A phenylalanine, set on a helix among arginines, a lysine and glutamines, is the most distinctive residue of this site on human protein FAM13B. The binder is an antibody Fv, and a script chooses its mutations. All structures and effects on binding described here are inferred by computation, not observed in experiments.

Target sequence: IPLDELQQGGHPDNEVPFIVRHVVDYIEEHGGLEQQGLFQVNGNAETVEWLRQRYDSGEEVDLVKEADVPSAISLLRFFLQELPEPVIPGSLHIHLMQLSQDYNNEDEFGRKLRFLLQQLPPVNYSLLKFLCRFLANVASHHEEIWSANSLAAVFGPDVFHIYTDVEDMKEQEIVSRIMAGLLENYYEFF

Starting design: VH: QVQLVESGGGVVQPGRSLRLSCTASGFTFSSYGMHWVRQAPAKGLEWVATIWYDGSNKQYADSVKGRFTFSRDNSQDTLYLQLNSLRPEDTAVYYCARDQYEDFFSPYYFDYWGQGTMVTVSS VL: AIRMTQSPSSFSASTGDRVTITCRASQGISSYVAWYQQKSGKAPKFLIYAASTLQSGVPSRFSGSGSGTDFTLTINSLQSEDFATYYCQQYYSYPLTFGQGTRVEIT

Binder residues are marked HC (heavy chain) or LC (light chain), and all others belong to the target. Numbering is sequential along each chain.

Round 1 makes HC F105M in CDR-H3, and the result ranks far higher than the starting design. The start has no reliable placement on the target, whereas the methionine now rests against K112 and L116. A flexible, nonpolar side chain suits a leucine and the hydrocarbon stem of a lysine, though without an earlier pose the size of the gain is hard to explain. This becomes the working design.

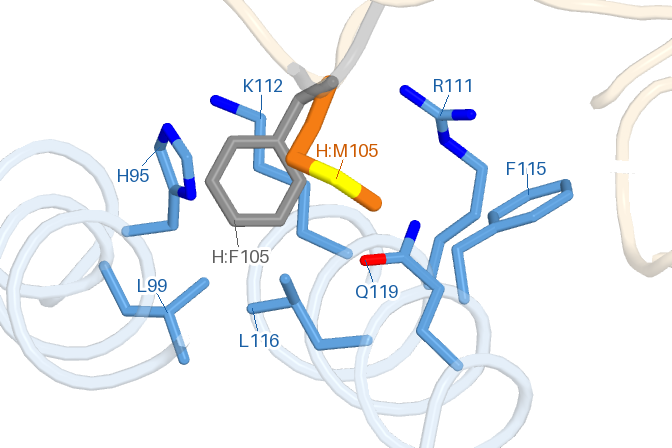
HC F105M beside target K112, F115 and L116, with the old side chain gray, the new one orange and target residues blue. Here and below, any dashes link polar atoms that lie close in one sampled model; the text goes by what most predictions agree on, which may be fewer bonds.

In round 2, the neighboring mutation HC F104W comes out ahead in the prediction. Phenylalanine touches only H95 and Q98. Tryptophan keeps both, reaches L99, K112 and L116, and hydrogen-bonds to target D102. The larger ring seems to span the two helical stretches well enough to outweigh contacts lost between HC Q59 and Q118 and between LC Y91 and R111. The mutation is kept.

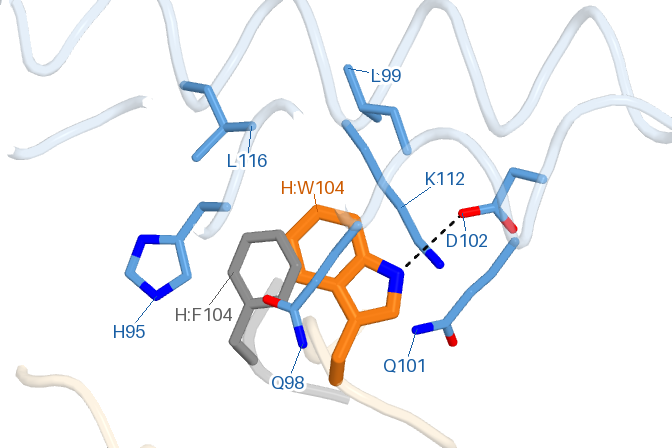
HC F104W with target H95, Q98, L99, D102, K112 and L116.

Round 3 pairs HC N57Y in CDR-H2 with HC M105F and ranks far lower. In the working design, the asparagine hydrogen-bonds to Q119 and the methionine lies against K112, F115 and L116. The variant has no dependable pose, so contacts cannot apportion the blame. Both mutations are dropped.

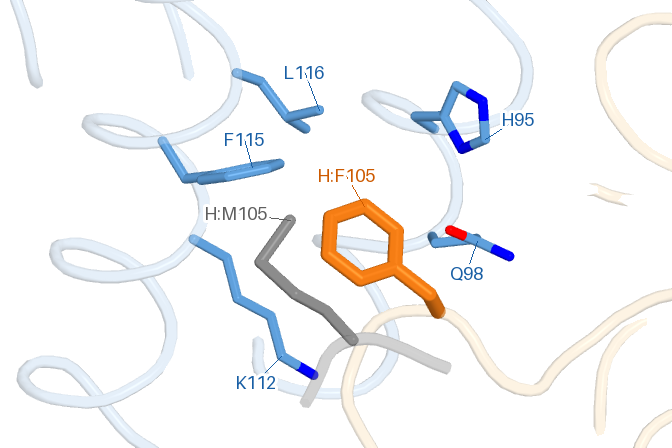
HC M105F with target K112, F115 and L116.

Round 4 shortens a CDR-H3 acid with HC E102D and comes out slightly ahead in the prediction. The glutamate has no lasting partner, and the aspartate sits near E108, a like charge that should not help. The small gain may be indirect, since HC W104 adds contact with Q101 and a hydrogen bond to the Q98 backbone. The aspartate is carried forward.

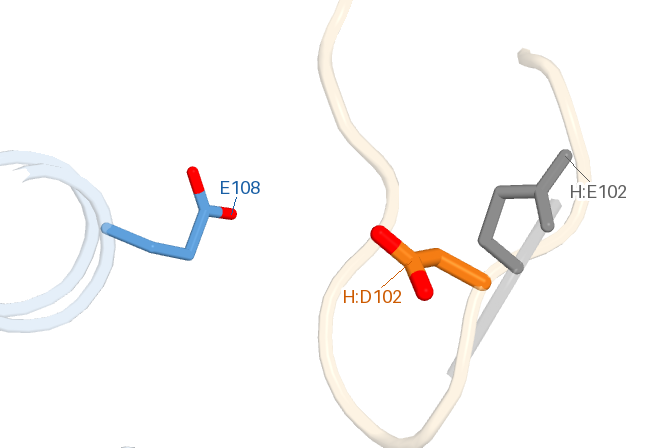
HC E102D with target E108.

Round 5 combines HC W104D with LC S93M in CDR-L3, and the ranking is essentially unchanged. Aspartate gives up most of the tryptophan's packing and lies near E108, but forms a salt bridge with K112 while its backbone bonds to Q98. The methionine touches Q118 where the serine touches R114, and HC Y53 and HC S56 pick up H95. These additions may offset the missing ring, but neither mutation is adopted.

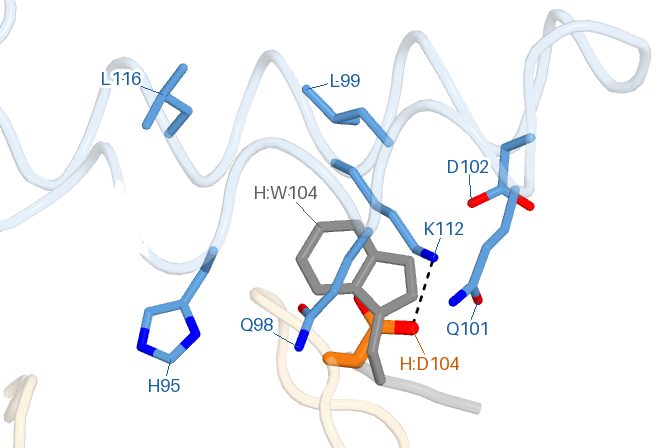
HC W104D with target H95, Q98, L99 and K112.

With HC D103W, HC W104L and the CDR-L1 mutation LC Y32H, round 6 falls far behind in the prediction. It replaces an aspartate paired with K112, the broadly packed tryptophan, and a tyrosine bonded to D107 and E108. No trustworthy pose emerges, and the three effects cannot be separated. The working design stands.

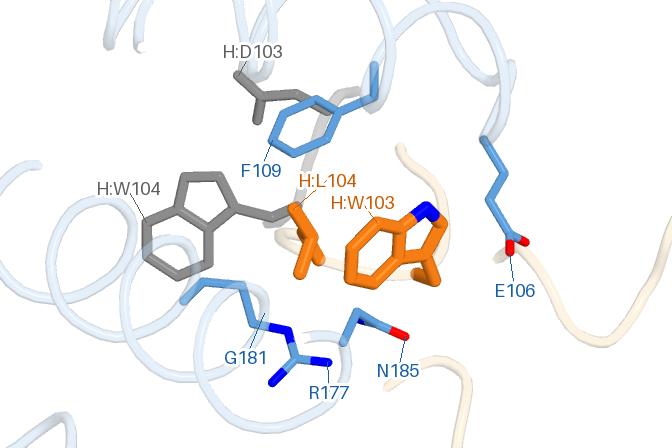
HC W104L and HC D103W with target E106, F109, R177 and N185, the old binder overlaid on the new pose.

Round 7 brings HC Q100R, HC D102E and HC M105F into CDR-H3 and ranks lower. Neither the arginine nor the glutamate finds a steady partner. Phenylalanine keeps the contact with K112 and exchanges L116 for F115. HC P107 and HC Y108 gain contacts, while HC W104 loses those with Q101 and the Q98 backbone. This mixed exchange does not clearly explain the decline, and the set is discarded.

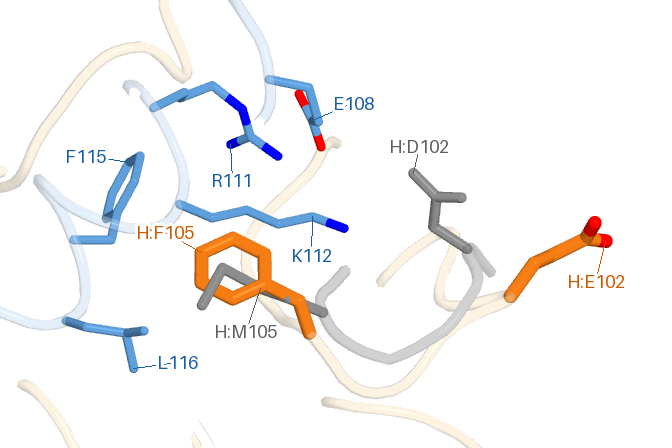
HC M105F and HC D102E with target E108, K112, F115 and L116.

Round 8, made of HC D102E, HC D103N and HC M105F, ranks far lower. Phenylalanine covers the same residues as methionine, but the neutral asparagine loses the salt bridge to K112 and the glutamate does not take it over. HC W104 also loses its hydrogen bonds. Leaving the lysine without an acid is a plausible cost, though not an isolated one. Nothing is retained.

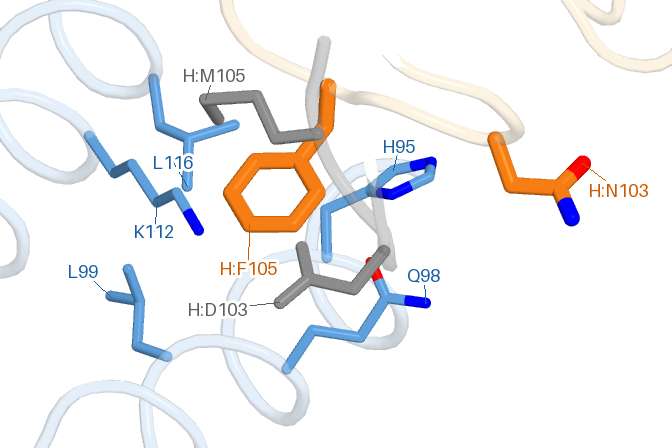
HC M105F and HC D103N with target Q98, K112 and L116, the old binder overlaid on the new pose.

In round 9, HC D102E and HC M105F are joined by LC Y32W, and the trio edges slightly ahead in the prediction. This time the glutamate takes over the K112 salt bridge from HC D103, and the phenylalanine meets K112 and F115. Tryptophan trades the tyrosine's hydrogen bonds for packing across D107, E108 and R111, whose carbon stems can support a broad ring. The same HC mutations fare worse in rounds 7 and 8, which suggests that the tryptophan helps, although each of those rounds carries another mutation of its own. All three enter the working design.

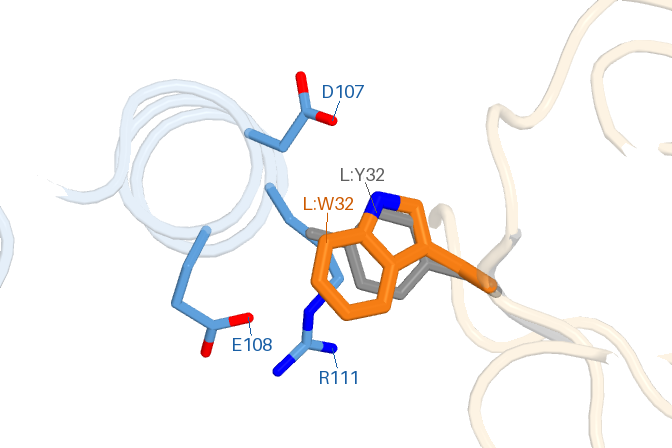
LC Y32W with target D107, E108 and R111.

Round 10 tries LC W32Y with LC Y94W in CDR-L3 and comes out behind in the prediction. LC W94 reproduces the old contacts with F115 and Q118. LC Y32 recovers its hydrogen bonds, but HC Y108 parts from E108 and HC P107 from F115. The cost may lie in that rearrangement of CDR-H3, and the pair is set aside.

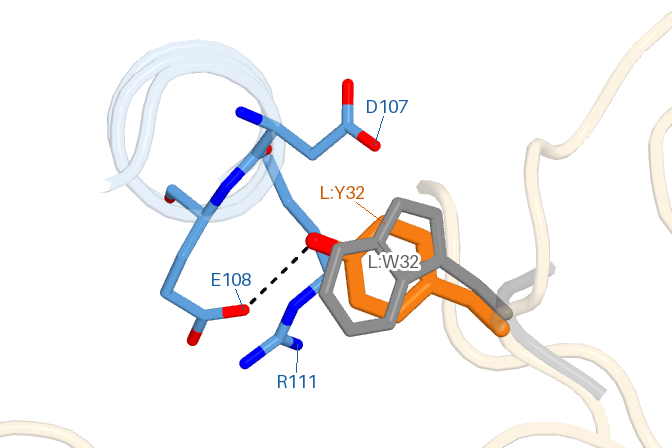
LC W32Y with target D107, E108 and R111.

HC W104N, the sole mutation of round 11, ranks lower. The tryptophan lies across H95, Q98, L99, K112 and L116, while asparagine holds none of them steadily, and HC F105 loses F115. This isolates the value of the tryptophan, which stays. Asparagine probably suffers from having neither a large surface nor the charge that lets aspartate pair with K112 in round 5.

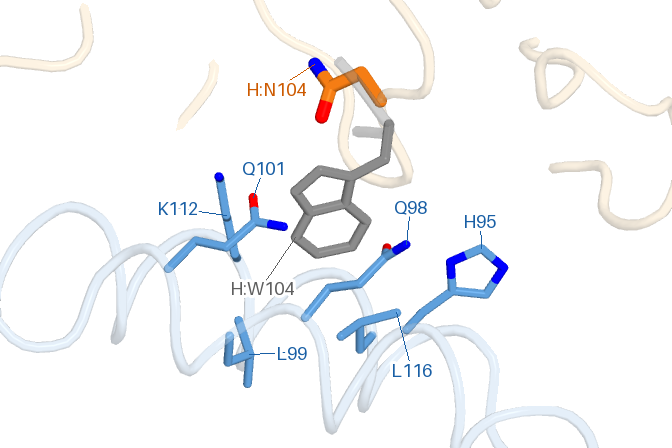
HC W104N with target H95, Q98, L99, K112 and L116.

Round 12 reshuffles the aromatics with HC W104H, HC F105W and LC W32Y, and the prediction puts it behind. Histidine makes no stable contact. HC W105 takes over much of the vacated surface, including H95, L99 and L116, but gives up the phenylalanine's contact with F115. LC Y32 again bonds to D107 and E108. Moving the large ring along the loop apparently fails to compensate in this combination, and the working design is unchanged.

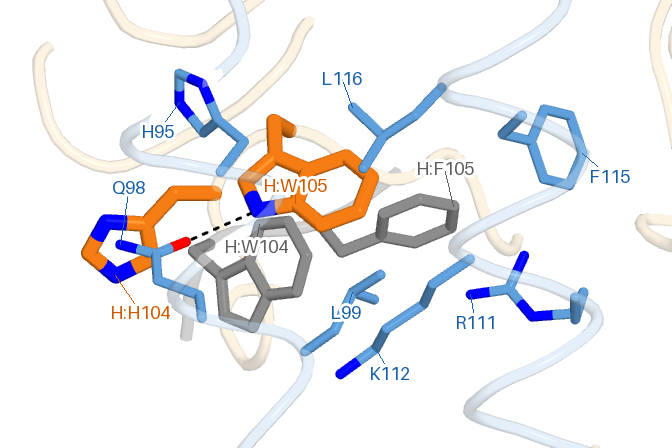
HC F105W and HC W104H with target H95, L99, K112, F115 and L116.

Round 13 couples LC W32Y with LC L96F in CDR-L3 and ranks far lower. The original tryptophan covers D107, E108 and R111, and the leucine touches F115. A rigid ring in the leucine's place might crowd that contact, but the variant's placement is too uncertain to tell. Neither mutation is kept.

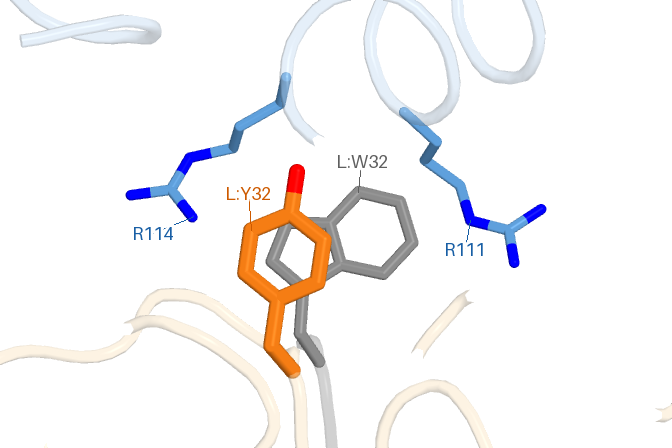
LC W32Y with target R111 and R114, the old binder overlaid on the new pose.

In round 14, HC N57T and LC W32Y come out far behind in the prediction. Threonine still touches Q119, but the tyrosine reaches only R111, and HC Y108 loses E108 as HC P107 loses F115. Release of the site's acidic edge may explain the drop, which cannot be assigned to either mutation alone. Both are discarded.

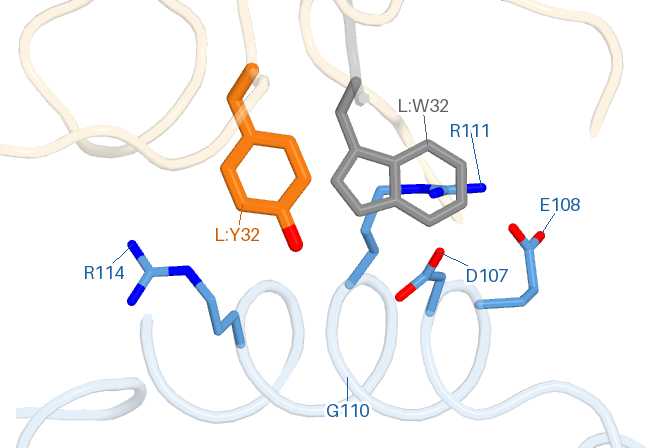
LC W32Y with target D107, E108, R111 and R114.

The best design overall is that of round 9, which ranks far higher than the start and has a confidently predicted interface. Because HC E102 and HC F105 have been restored, it differs from the start only by HC F104W and LC Y32W.

Final design: VH: QVQLVESGGGVVQPGRSLRLSCTASGFTFSSYGMHWVRQAPAKGLEWVATIWYDGSNKQYADSVKGRFTFSRDNSQDTLYLQLNSLRPEDTAVYYCARDQYEDWFSPYYFDYWGQGTMVTVSS VL: AIRMTQSPSSFSASTGDRVTITCRASQGISSWVAWYQQKSGKAPKFLIYAASTLQSGVPSRFSGSGSGTDFTLTINSLQSEDFATYYCQQYYSYPLTFGQGTRVEIT

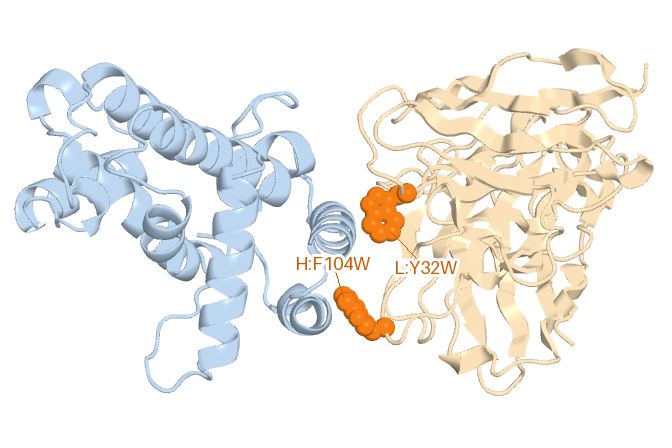
The whole final complex, with the target pale blue, the binder pale orange, and HC W104 and LC W32 as orange spheres.

The predictions favor broad aromatic side chains laid across this helical surface. Tryptophan at HC 104 has the most direct support, bridging from H95, Q98 and L99 to K112 and L116. Tryptophan at LC 32, over D107, E108 and R111, also appears preferred, though it is never tested alone. At HC 105, either methionine or phenylalanine can serve, depending on the rest of the design. An acid at HC 102 or HC 103 pairs with K112 in the leading designs.

Around the target's F115, the favored arrangement gathers HC F105, HC P107, LC Y94 and LC L96. Nearby, HC Y108 and LC Y91 combine packing with hydrogen bonds at R111, LC Y92 does the same at R114, and HC W52 and HC N57 cover H95, L116 and Q119. The predictions disfavor a small, neutral polar residue at HC 104. On the weaker evidence of combined mutations, they also argue against leaving K112 without an acid, enlarging LC L96, replacing HC N57, or surrendering the contacts with D107 and E108.